The target is a helix-turn-helix domain-containing protein.

Target sequence: MTTFDLITKDDLEKFKQELFAELRRPSFKLNRKEEQKEWLKSFEVRKMLNIAPGTLAKLRSNGTIPFTKVGGLIFYKHEDILALLGSK

Starting nanobody, numbered sequentially along the chain: QVQLVESGGGLVQAGGSLRLSCAASRSTNIALSMGWYRQAPGKQRELVADINKNGRTNYADSVKGRFTIARDNAKNTAYLQMNSLKPEDTAVYYCNALFAARGVLDLWGQGTQVTVSS

Here is the predicted structure of the unmutated complex.
Amino acid sequence: MTTFDLITKDDLEKFKQELFAELRRPSFKLNRKEEQKEWLKSFEVRKMLNIAPGTLAKLRSNGTIPFTKVGGLIFYKHEDILALLGSK
Amino acid sequence: QVQLVESGGGLVQAGGSLRLSCAASRSTNIALSMGWYRQAPGKQRELVADINKNGRTNYADSVKGRFTIARDNAKNTAYLQMNSLKPEDTAVYYCNALFAARGVLDLWGQGTQVTVSS
Repeated sequence: MTTFDLITKDDLEKFKQELFAELRRPSFKLNRKEEQKEWLKSFEVRKMLNIAPGTLAKLRSNGTIPFTKVGGLIFYKHEDILALLGSK
Repeated sequence: QVQLVESGGGLVQAGGSLRLSCAASRSTNIALSMGWYRQAPGKQRELVADINKNGRTNYADSVKGRFTIARDNAKNTAYLQMNSLKPEDTAVYYCNALFAARGVLDLWGQGTQVTVSS
């Protein structure tokens, strides 16, 4: 016969409160952002925006999307793309 | 659904002026950018001018100093003032607008004929 530890309603409530407190900590929010890909390539931006390469080129050339060139490659900040979509 | 309503084309003598308008109807969002492309028979469609939400403009070299693009964000409308028109400006002019939605919508108008006679 195996024995087991009993979990009370108080134990569950305490665990719930500790979990919510951990999720509210600024360090947790920063860590979740650090796990996100910070920089995107053109292919990834086109996928996010559901657009053709020509449309992305328009957005770059008219200054609607910021970008950075490094060694002939184009990179975009993820937060800049999200800000574009949030301008509803 | 967002619709682009174009107006302002027609026939004009060389040296004259025309003003094109493009309004985004039924839109809940201000366009990310608005502008015009043109296509003459047998040629590729080319950018004429565009303007983004913040008022930054681009012009084709062939129209700089003669054409001016502007927008009224309250009306979600763009205007293209075309001065000192030349026969080489004869083309179908298409309004283009980009909108934020679940992604970016790339919308085109039906086109407006501009004919410049010598």

All structures and binding outcomes described here were predicted by computer, not measured.

The first variant changed the nanobody's Thr28 to Ile, at a CDR1 position with no stable contact to the target. Predicted binding was essentially unchanged, so the starting design remained the reference. Isoleucine made no lasting contact either, and the extra hydrophobic surface probably had nothing to rest against.

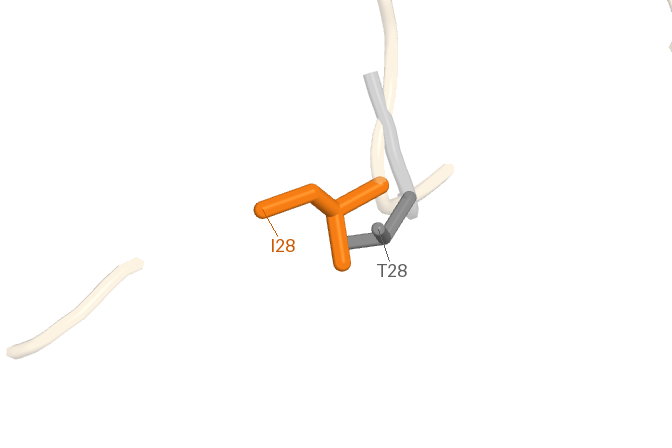
Thr28 to Ile, with the old side chain in gray and the new one in orange; target residues, blue in these close-ups, are too distant to appear here. These views use one predicted model apiece and draw its polar contacts as dashes; the text counts only contacts that most of the models share.

Next, the nanobody's Asp50 to Phe and Arg56 to Ser in CDR2 were combined with Gly103 to Leu in CDR3. On the target, Asp50 had grazed Asn62, Arg56 had rested against Asn62 and Gly63, and Gly103 had brushed Met48, Leu49 and Leu85. The variant ranked far worse and was dropped. No reliable binding arrangement emerged. Two bulky side chains at the edge of the contact may have caused crowding, but the mutations could not be judged separately.

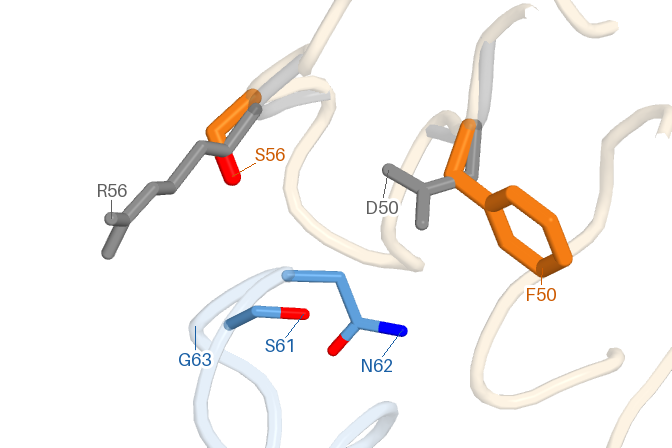
Arg56 to Ser and Asp50 to Phe, overlaid on the reference pose near target Ser61, Asn62 and Gly63.

Another variant spanned all three binding loops, with Leu32 to Ala, Asn52 to Ser and Gly103 to Arg. Leu32 had packed against target Thr64 and Leu84, Asn52 had hydrogen-bonded to the backbone of target Asn62, and Gly103 had made only glancing contacts. Computed binding went down sharply, and the reference stayed. The complex could not be modelled with confidence. Shortening two contact residues and adding a long, charged one offered several possible causes.

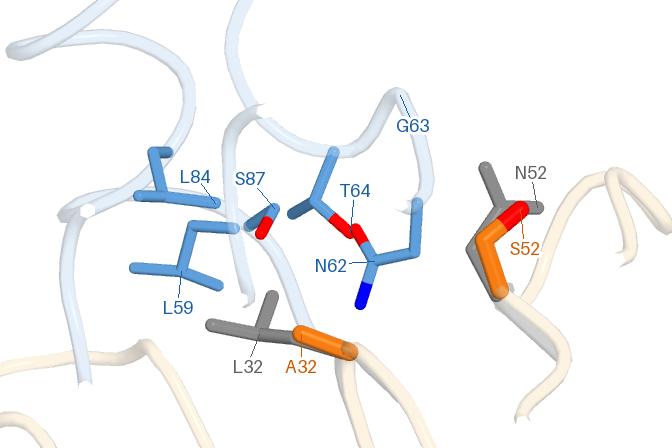
Leu32 to Ala and Asn52 to Ser, with target Leu59, Asn62, Gly63, Thr64, Leu84 and Ser87.

Back in CDR1, the mutation Ile30 to Thr replaced a residue that had no consistent target contact. This variant was predicted to bind more tightly and became the reference. Thr30 formed a backbone-to-backbone hydrogen bond with Lys88, at the end of the target chain. Since that bond used the main chain, the smaller, more polar side chain may have helped indirectly, by letting the loop settle closer.

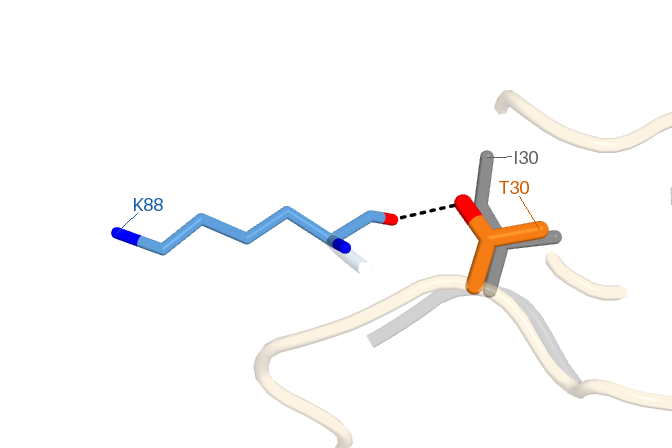
Ile30 to Thr beside target Lys88.

Three CDR3 mutations followed together: Ala100 to Glu, Val104 to Asp and Asp106 to Phe. Ala100 had leaned on target Leu85, while Val104 had packed against target Leu49 and Ile51 and shared a backbone hydrogen bond with Leu49. Asp106 had contacted and hydrogen-bonded to target Thr55 and formed a salt bridge with target Lys58. Predicted affinity was much lower, and none was kept. The variant had no dependable pose. Placing acids beside hydrophobic residues while removing the acid beside a lysine probably mismatched the surface, though each mutation's share was unknown.

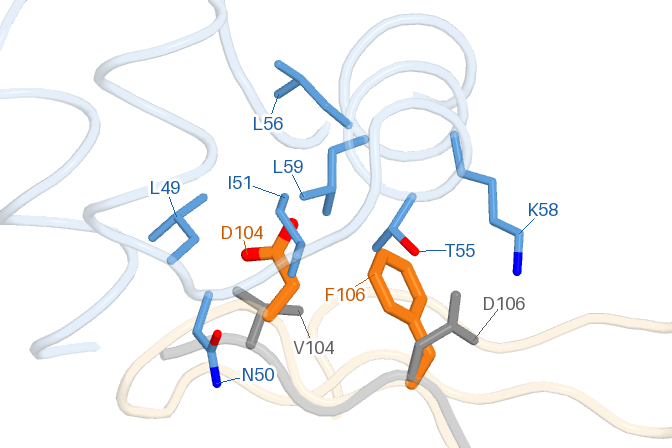
Val104 to Asp and Asp106 to Phe, overlaid on the reference pose near target Leu49, Ile51, Thr55, Lys58 and Leu59.

In CDR2, Arg56 to Leu altered the side chain lying against target Asn62 and Gly63. The variant ranked about level with the reference and was not adopted. Leucine only skimmed those two residues, which suggested that the arginine's packing and charge contributed little.

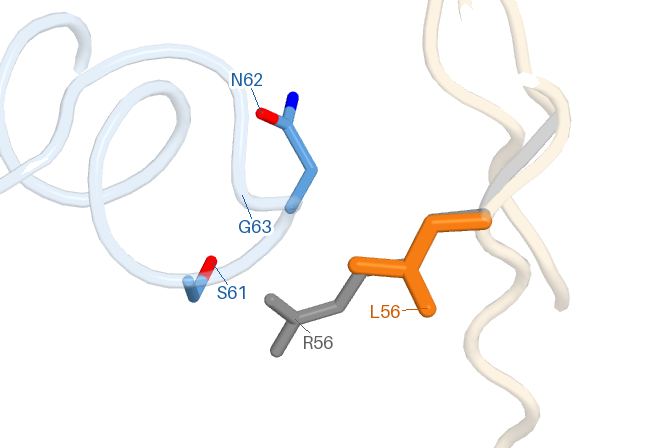
Arg56 to Leu near target Ser61, Asn62 and Gly63.

The nanobody's Ser33, a CDR1 residue hydrogen-bonded to target Asn62, was then changed to Tyr. Predicted binding was weaker, so the serine stayed. The ring packed against target Lys58 and Asn62, and the nanobody's Tyr37 gained a hydrogen bond to that lysine. However, Asp106 lost its salt bridge and its packing on target Thr55, and the nanobody's Asn58 lost a hydrogen bond to the backbone of target Ser61. The large ring apparently made room for itself at the expense of existing contacts.

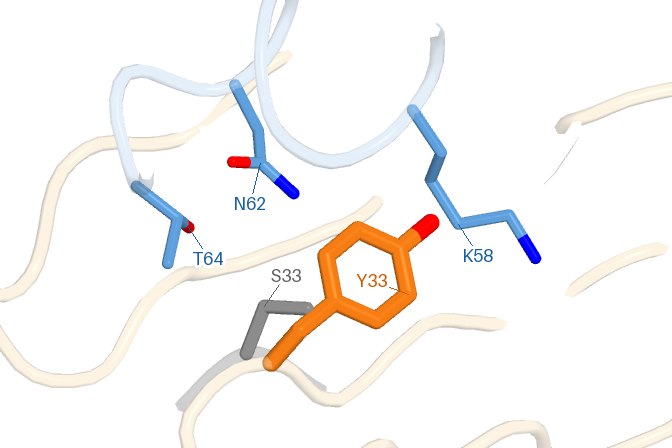
Ser33 to Tyr with target Lys58, Asn62 and Thr64.

Leu32 to Ala was then tested alone, trimming the CDR1 side chain that sat against target Thr64 and Leu84. It ranked far worse and was discarded. No credible pose was found, suggesting that a methyl group could not supply the hydrophobic packing needed here. This mutation could have been enough to account for the earlier triple variant containing it, although that did not show its companions to be harmless.

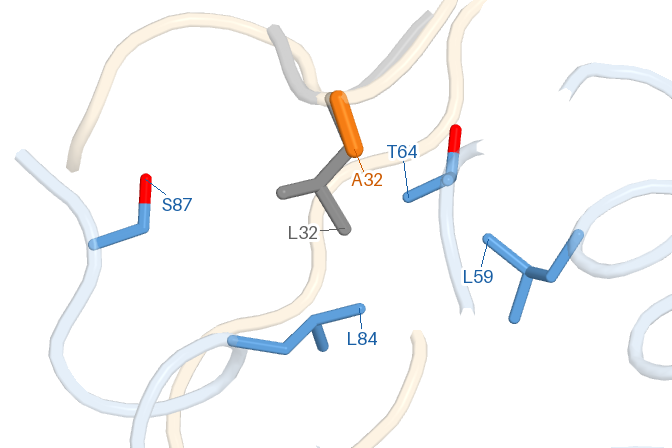
Leu32 to Ala, overlaid on the reference pose among target Leu59, Thr64, Leu84 and Ser87.

At the same position, Leu32 to Ile replaced the side chain touching target Thr64 and Leu84 with its isomer. The variant was predicted to bind much more weakly, and leucine was retained. Isoleucine still packed against both residues, but the bond from the nanobody's Asn58 to target Ser61 disappeared. The contacts hardly explained so large a drop. Isoleucine branches closer to the backbone, so the site may depend on shape as well as hydrophobicity.

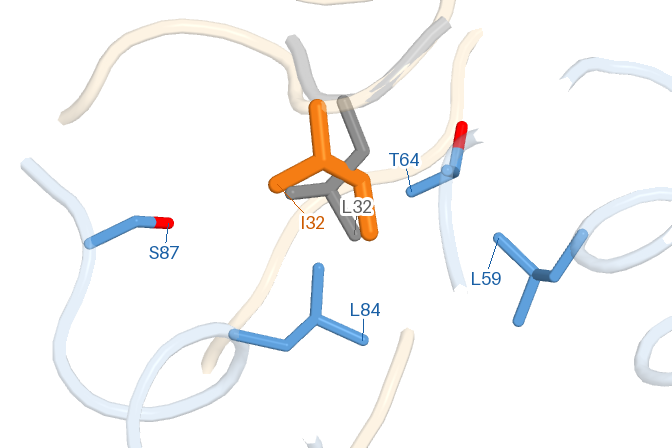
Leu32 to Ile among target Leu59, Thr64, Leu84 and Ser87.

With Ser33 to Ala, the nanobody gave up the hydroxyl that had hydrogen-bonded to target Asn62. Computed binding went up, and this became the reference, now carrying Thr30 and Ala33. Alanine only lightly touched target Asn62 and Thr64. A hydroxyl must shed water to enter an interface, and the serine's bond may not have repaid that cost. Together with the tyrosine result, this suggested a position with little room and no need for polarity.

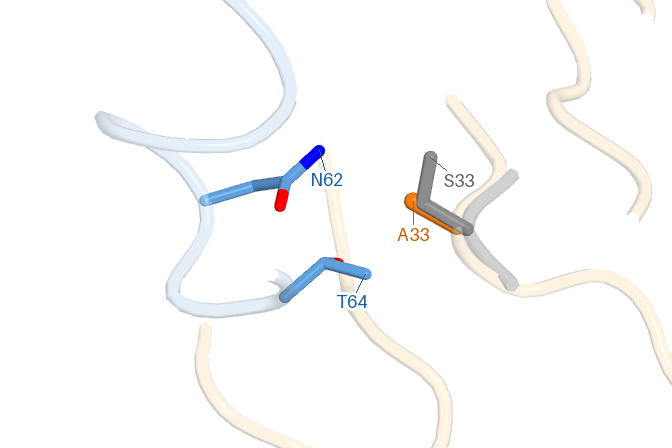
Ser33 to Ala beside target Asn62 and Thr64.

Gly103 to Val added a side chain where CDR3 had just brushed target Met48, Leu49 and Leu85. Predicted affinity was lower, and the reference was unchanged. Valine packed against target Leu49 and Asn50, but the neighboring Val104 lost contact with target Leu59. Glycine may allow a loop shape that larger residues disturb, which would also fit the earlier combinations containing Leu or Arg here.

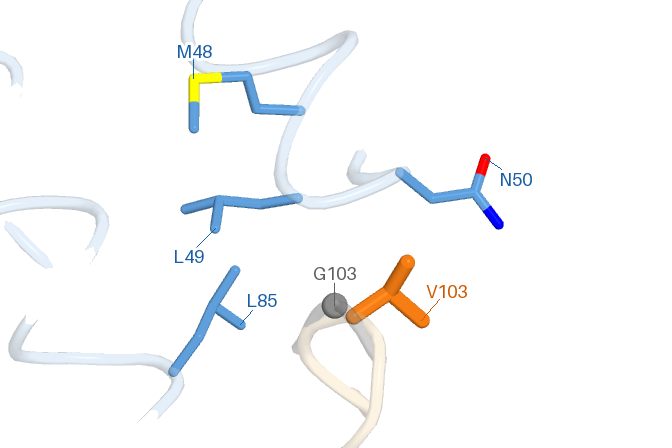
Gly103 to Val with target Met48, Leu49, Asn50 and Leu85.

Arg56 to Leu came up again, now on the Ala33 background, where the arginine still lay against target Asn62 and Gly63. Computed binding barely moved, and the mutation was left out. Leucine again made only faint contact. The nanobody's Thr30 picked up another hydrogen bond to the backbone of target Lys88, with no evident net benefit.

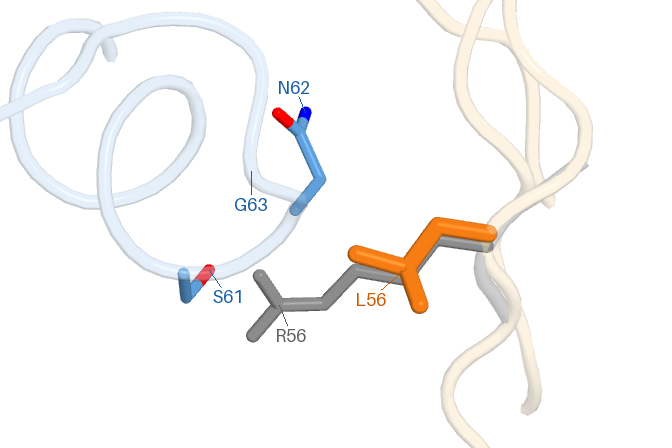
Arg56 to Leu on the Ala33 background, near target Ser61, Asn62 and Gly63.

The CDR1 mutation Asn29 to Leu replaced a side chain resting on target Lys88. This variant ranked worse and was set aside. Leucine packed against the same lysine, so the contacts gave no clear explanation. A polar amide may simply suit the surroundings of a charged, probably exposed residue better.

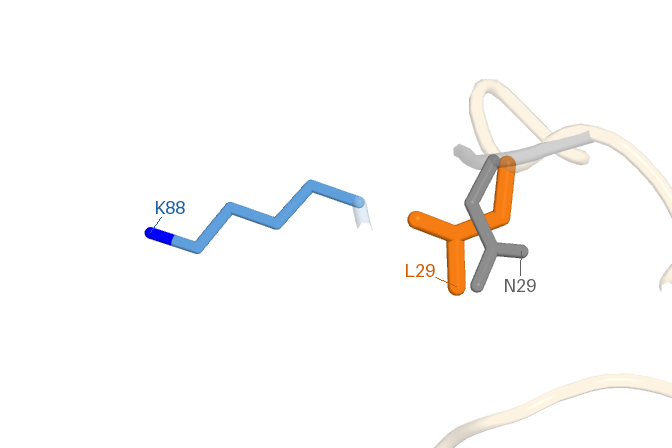
Asn29 to Leu beside target Lys88, with the reference nanobody overlaid on the variant's pose.

In CDR3, Ala101 to Leu enlarged a residue that had only grazed target Leu85. Predicted affinity stayed about the same, as did the reference. Leucine found no persistent target contact, so it probably pointed toward solvent.

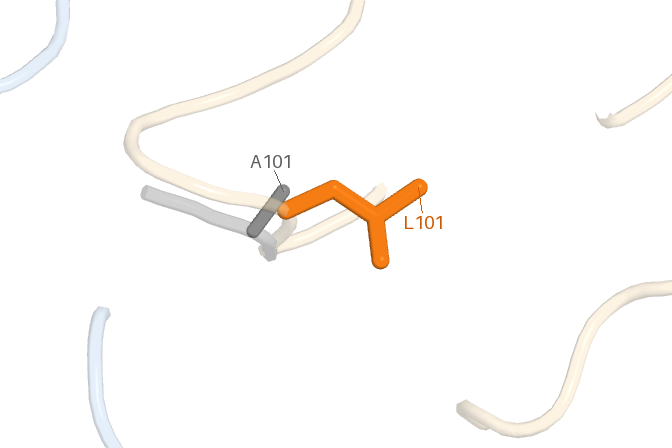
Ala101 to Leu, with no target residue near enough to be drawn.

Asp106 to Gly removed the CDR3 side chain that touched and hydrogen-bonded to target Thr55 and paired with target Lys58. Predicted binding was far weaker, so aspartate was kept. The modelling produced no trustworthy pose. Losing both the hydrogen bond and the salt bridge was the likely cause, perhaps compounded by glycine's flexibility. The result also fitted the earlier combination that had put Phe here.

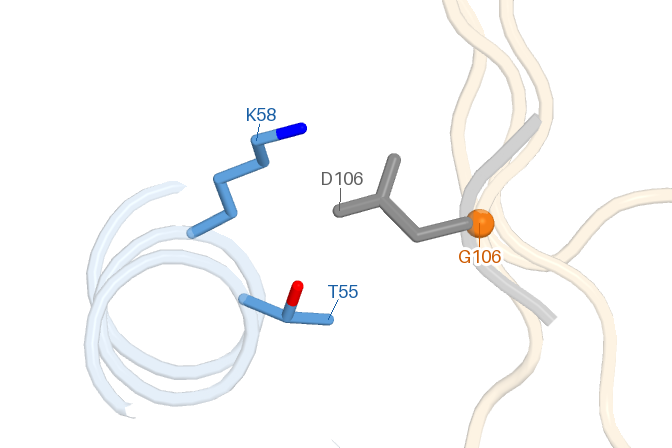
Asp106 to Gly, overlaid on the reference pose beside target Thr55 and Lys58.

The nanobody's Asp50, in slight contact with target Asn62 from CDR2, was next mutated to Tyr. Computed binding fell steeply, and the mutation was not carried forward. Tyrosine packed against Asn62, but the nanobody's Arg56 lost its packing there and its Asn58 lost the bond to target Ser61. The ring probably displaced its neighbors, as phenylalanine may have done earlier, although loss of the negative charge could also have mattered.

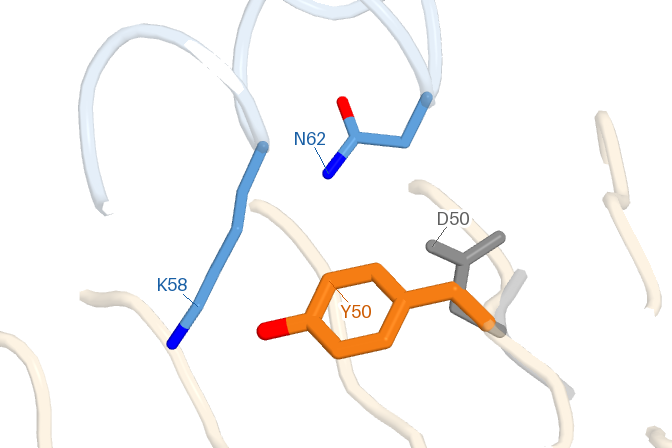
Asp50 to Tyr near target Lys58 and Asn62.

Arg56 to Leu was then combined with two CDR3 mutations, Phe99 to Ile and Arg102 to Gly. Arg56 had packed against target Asn62 and Gly63, Phe99 had no regular contact, and Arg102 had skimmed target Met48 and Leu85. The variant ranked better and became the reference with all three mutations. Leu56 and Gly102 touched the target only faintly, Ile99 had no stable contact, and Val104 lost its packing on target Leu59, so the contacts did not account for the gain. Reduced positive charge or a changed CDR3 shape might have helped. Leu56 had been neutral alone, but the benefit could not be assigned to any one mutation.

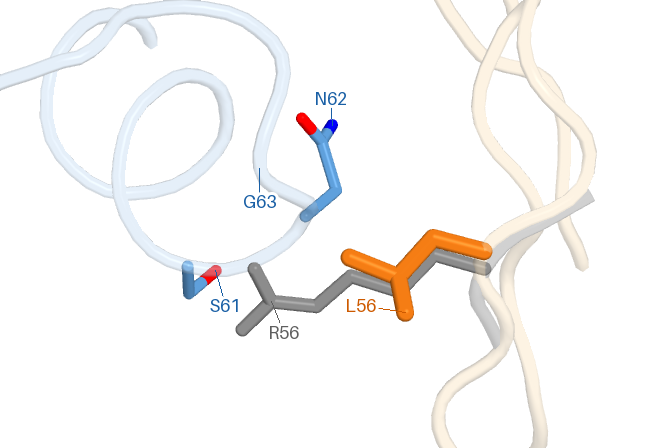
Arg56 to Leu in the combined variant, near target Ser61, Asn62 and Gly63.

Asn29 to His and Thr30 to Tyr in CDR1 were tried together with Asn52 to Gln in CDR2. Asn29 had packed against target Lys88, Thr30 had hydrogen-bonded to that residue's backbone, and Asn52 had bonded to the backbone of target Asn62. The variant was predicted to bind far more weakly, leaving the reference in place. Its position on the target could not be confidently modelled. All three replacements were larger and may have upset the close spacing that hydrogen bonds require, but their individual effects were unresolved.

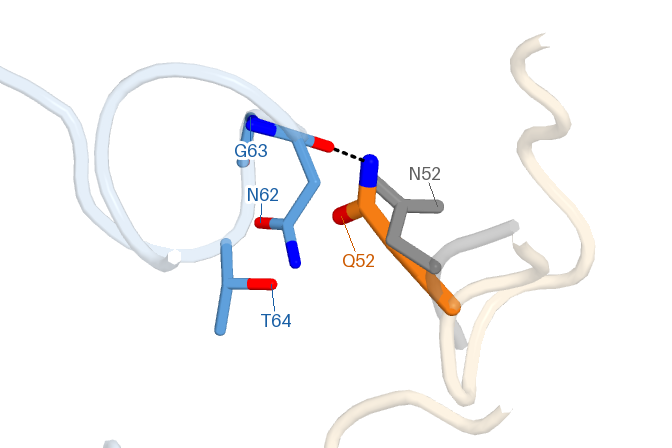
Asn52 to Gln near target Asn62, Gly63 and Thr64.

The best design overall carried Ile30 to Thr, Ser33 to Ala, Arg56 to Leu, Phe99 to Ile and Arg102 to Gly. It ranked far better than the starting nanobody, and its interface was predicted with confidence.

Final sequence: QVQLVESGGGLVQAGGSLRLSCAASRSTNTALAMGWYRQAPGKQRELVADINKNGLTNYADSVKGRFTIARDNAKNTAYLQMNSLKPEDTAVYYCNALIAAGGVLDLWGQGTQVTVSS

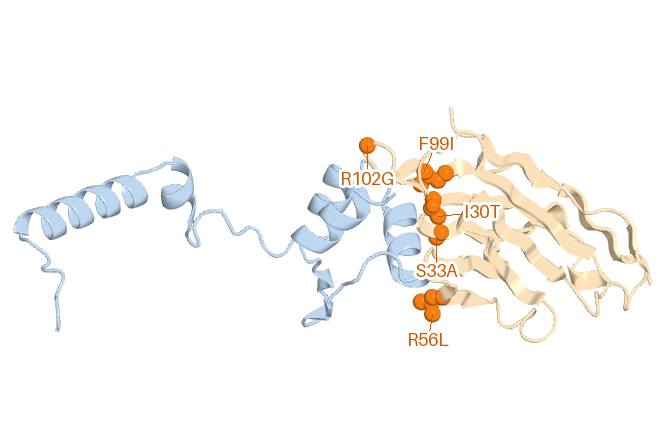
The final complex, with the target in pale blue, the nanobody in pale orange and side chains that differ from the start as orange spheres.

Against this target, the predictions favored hydrophobic packing of the right shape alongside closely placed polar groups. The clearest needs were leucine at nanobody position 32, against target Thr64 and Leu84, and aspartate at 106, facing target Thr55 and Lys58. The nanobody's Leu98 packed on target Lys58 and Leu59, and its Val104 on target Leu49 and Ile51. Its Asn52, Lys53, Asn58 and Asn96 supplied hydrogen bonds to target Asn62, Ser87 and Lys88, Ser61, and Lys58, respectively. None of these six was tested alone.

Elsewhere on the nanobody, the predictions preferred small or polar residues: Asn29 and Thr30 beside target Lys88, Ala33 and Asp50 beside target Asn62, and Gly103 beside target Leu49. Positions 28, 56 and 101 tolerated the hydrophobic replacements tried, while Ile99 and Gly102 were supported only in combination with Leu56. The predictions argued against shortening or reshaping Leu32, removing the Asp106 side chain, and adding bulk at 33, 50 or 103, where new packing came at the cost of existing contacts.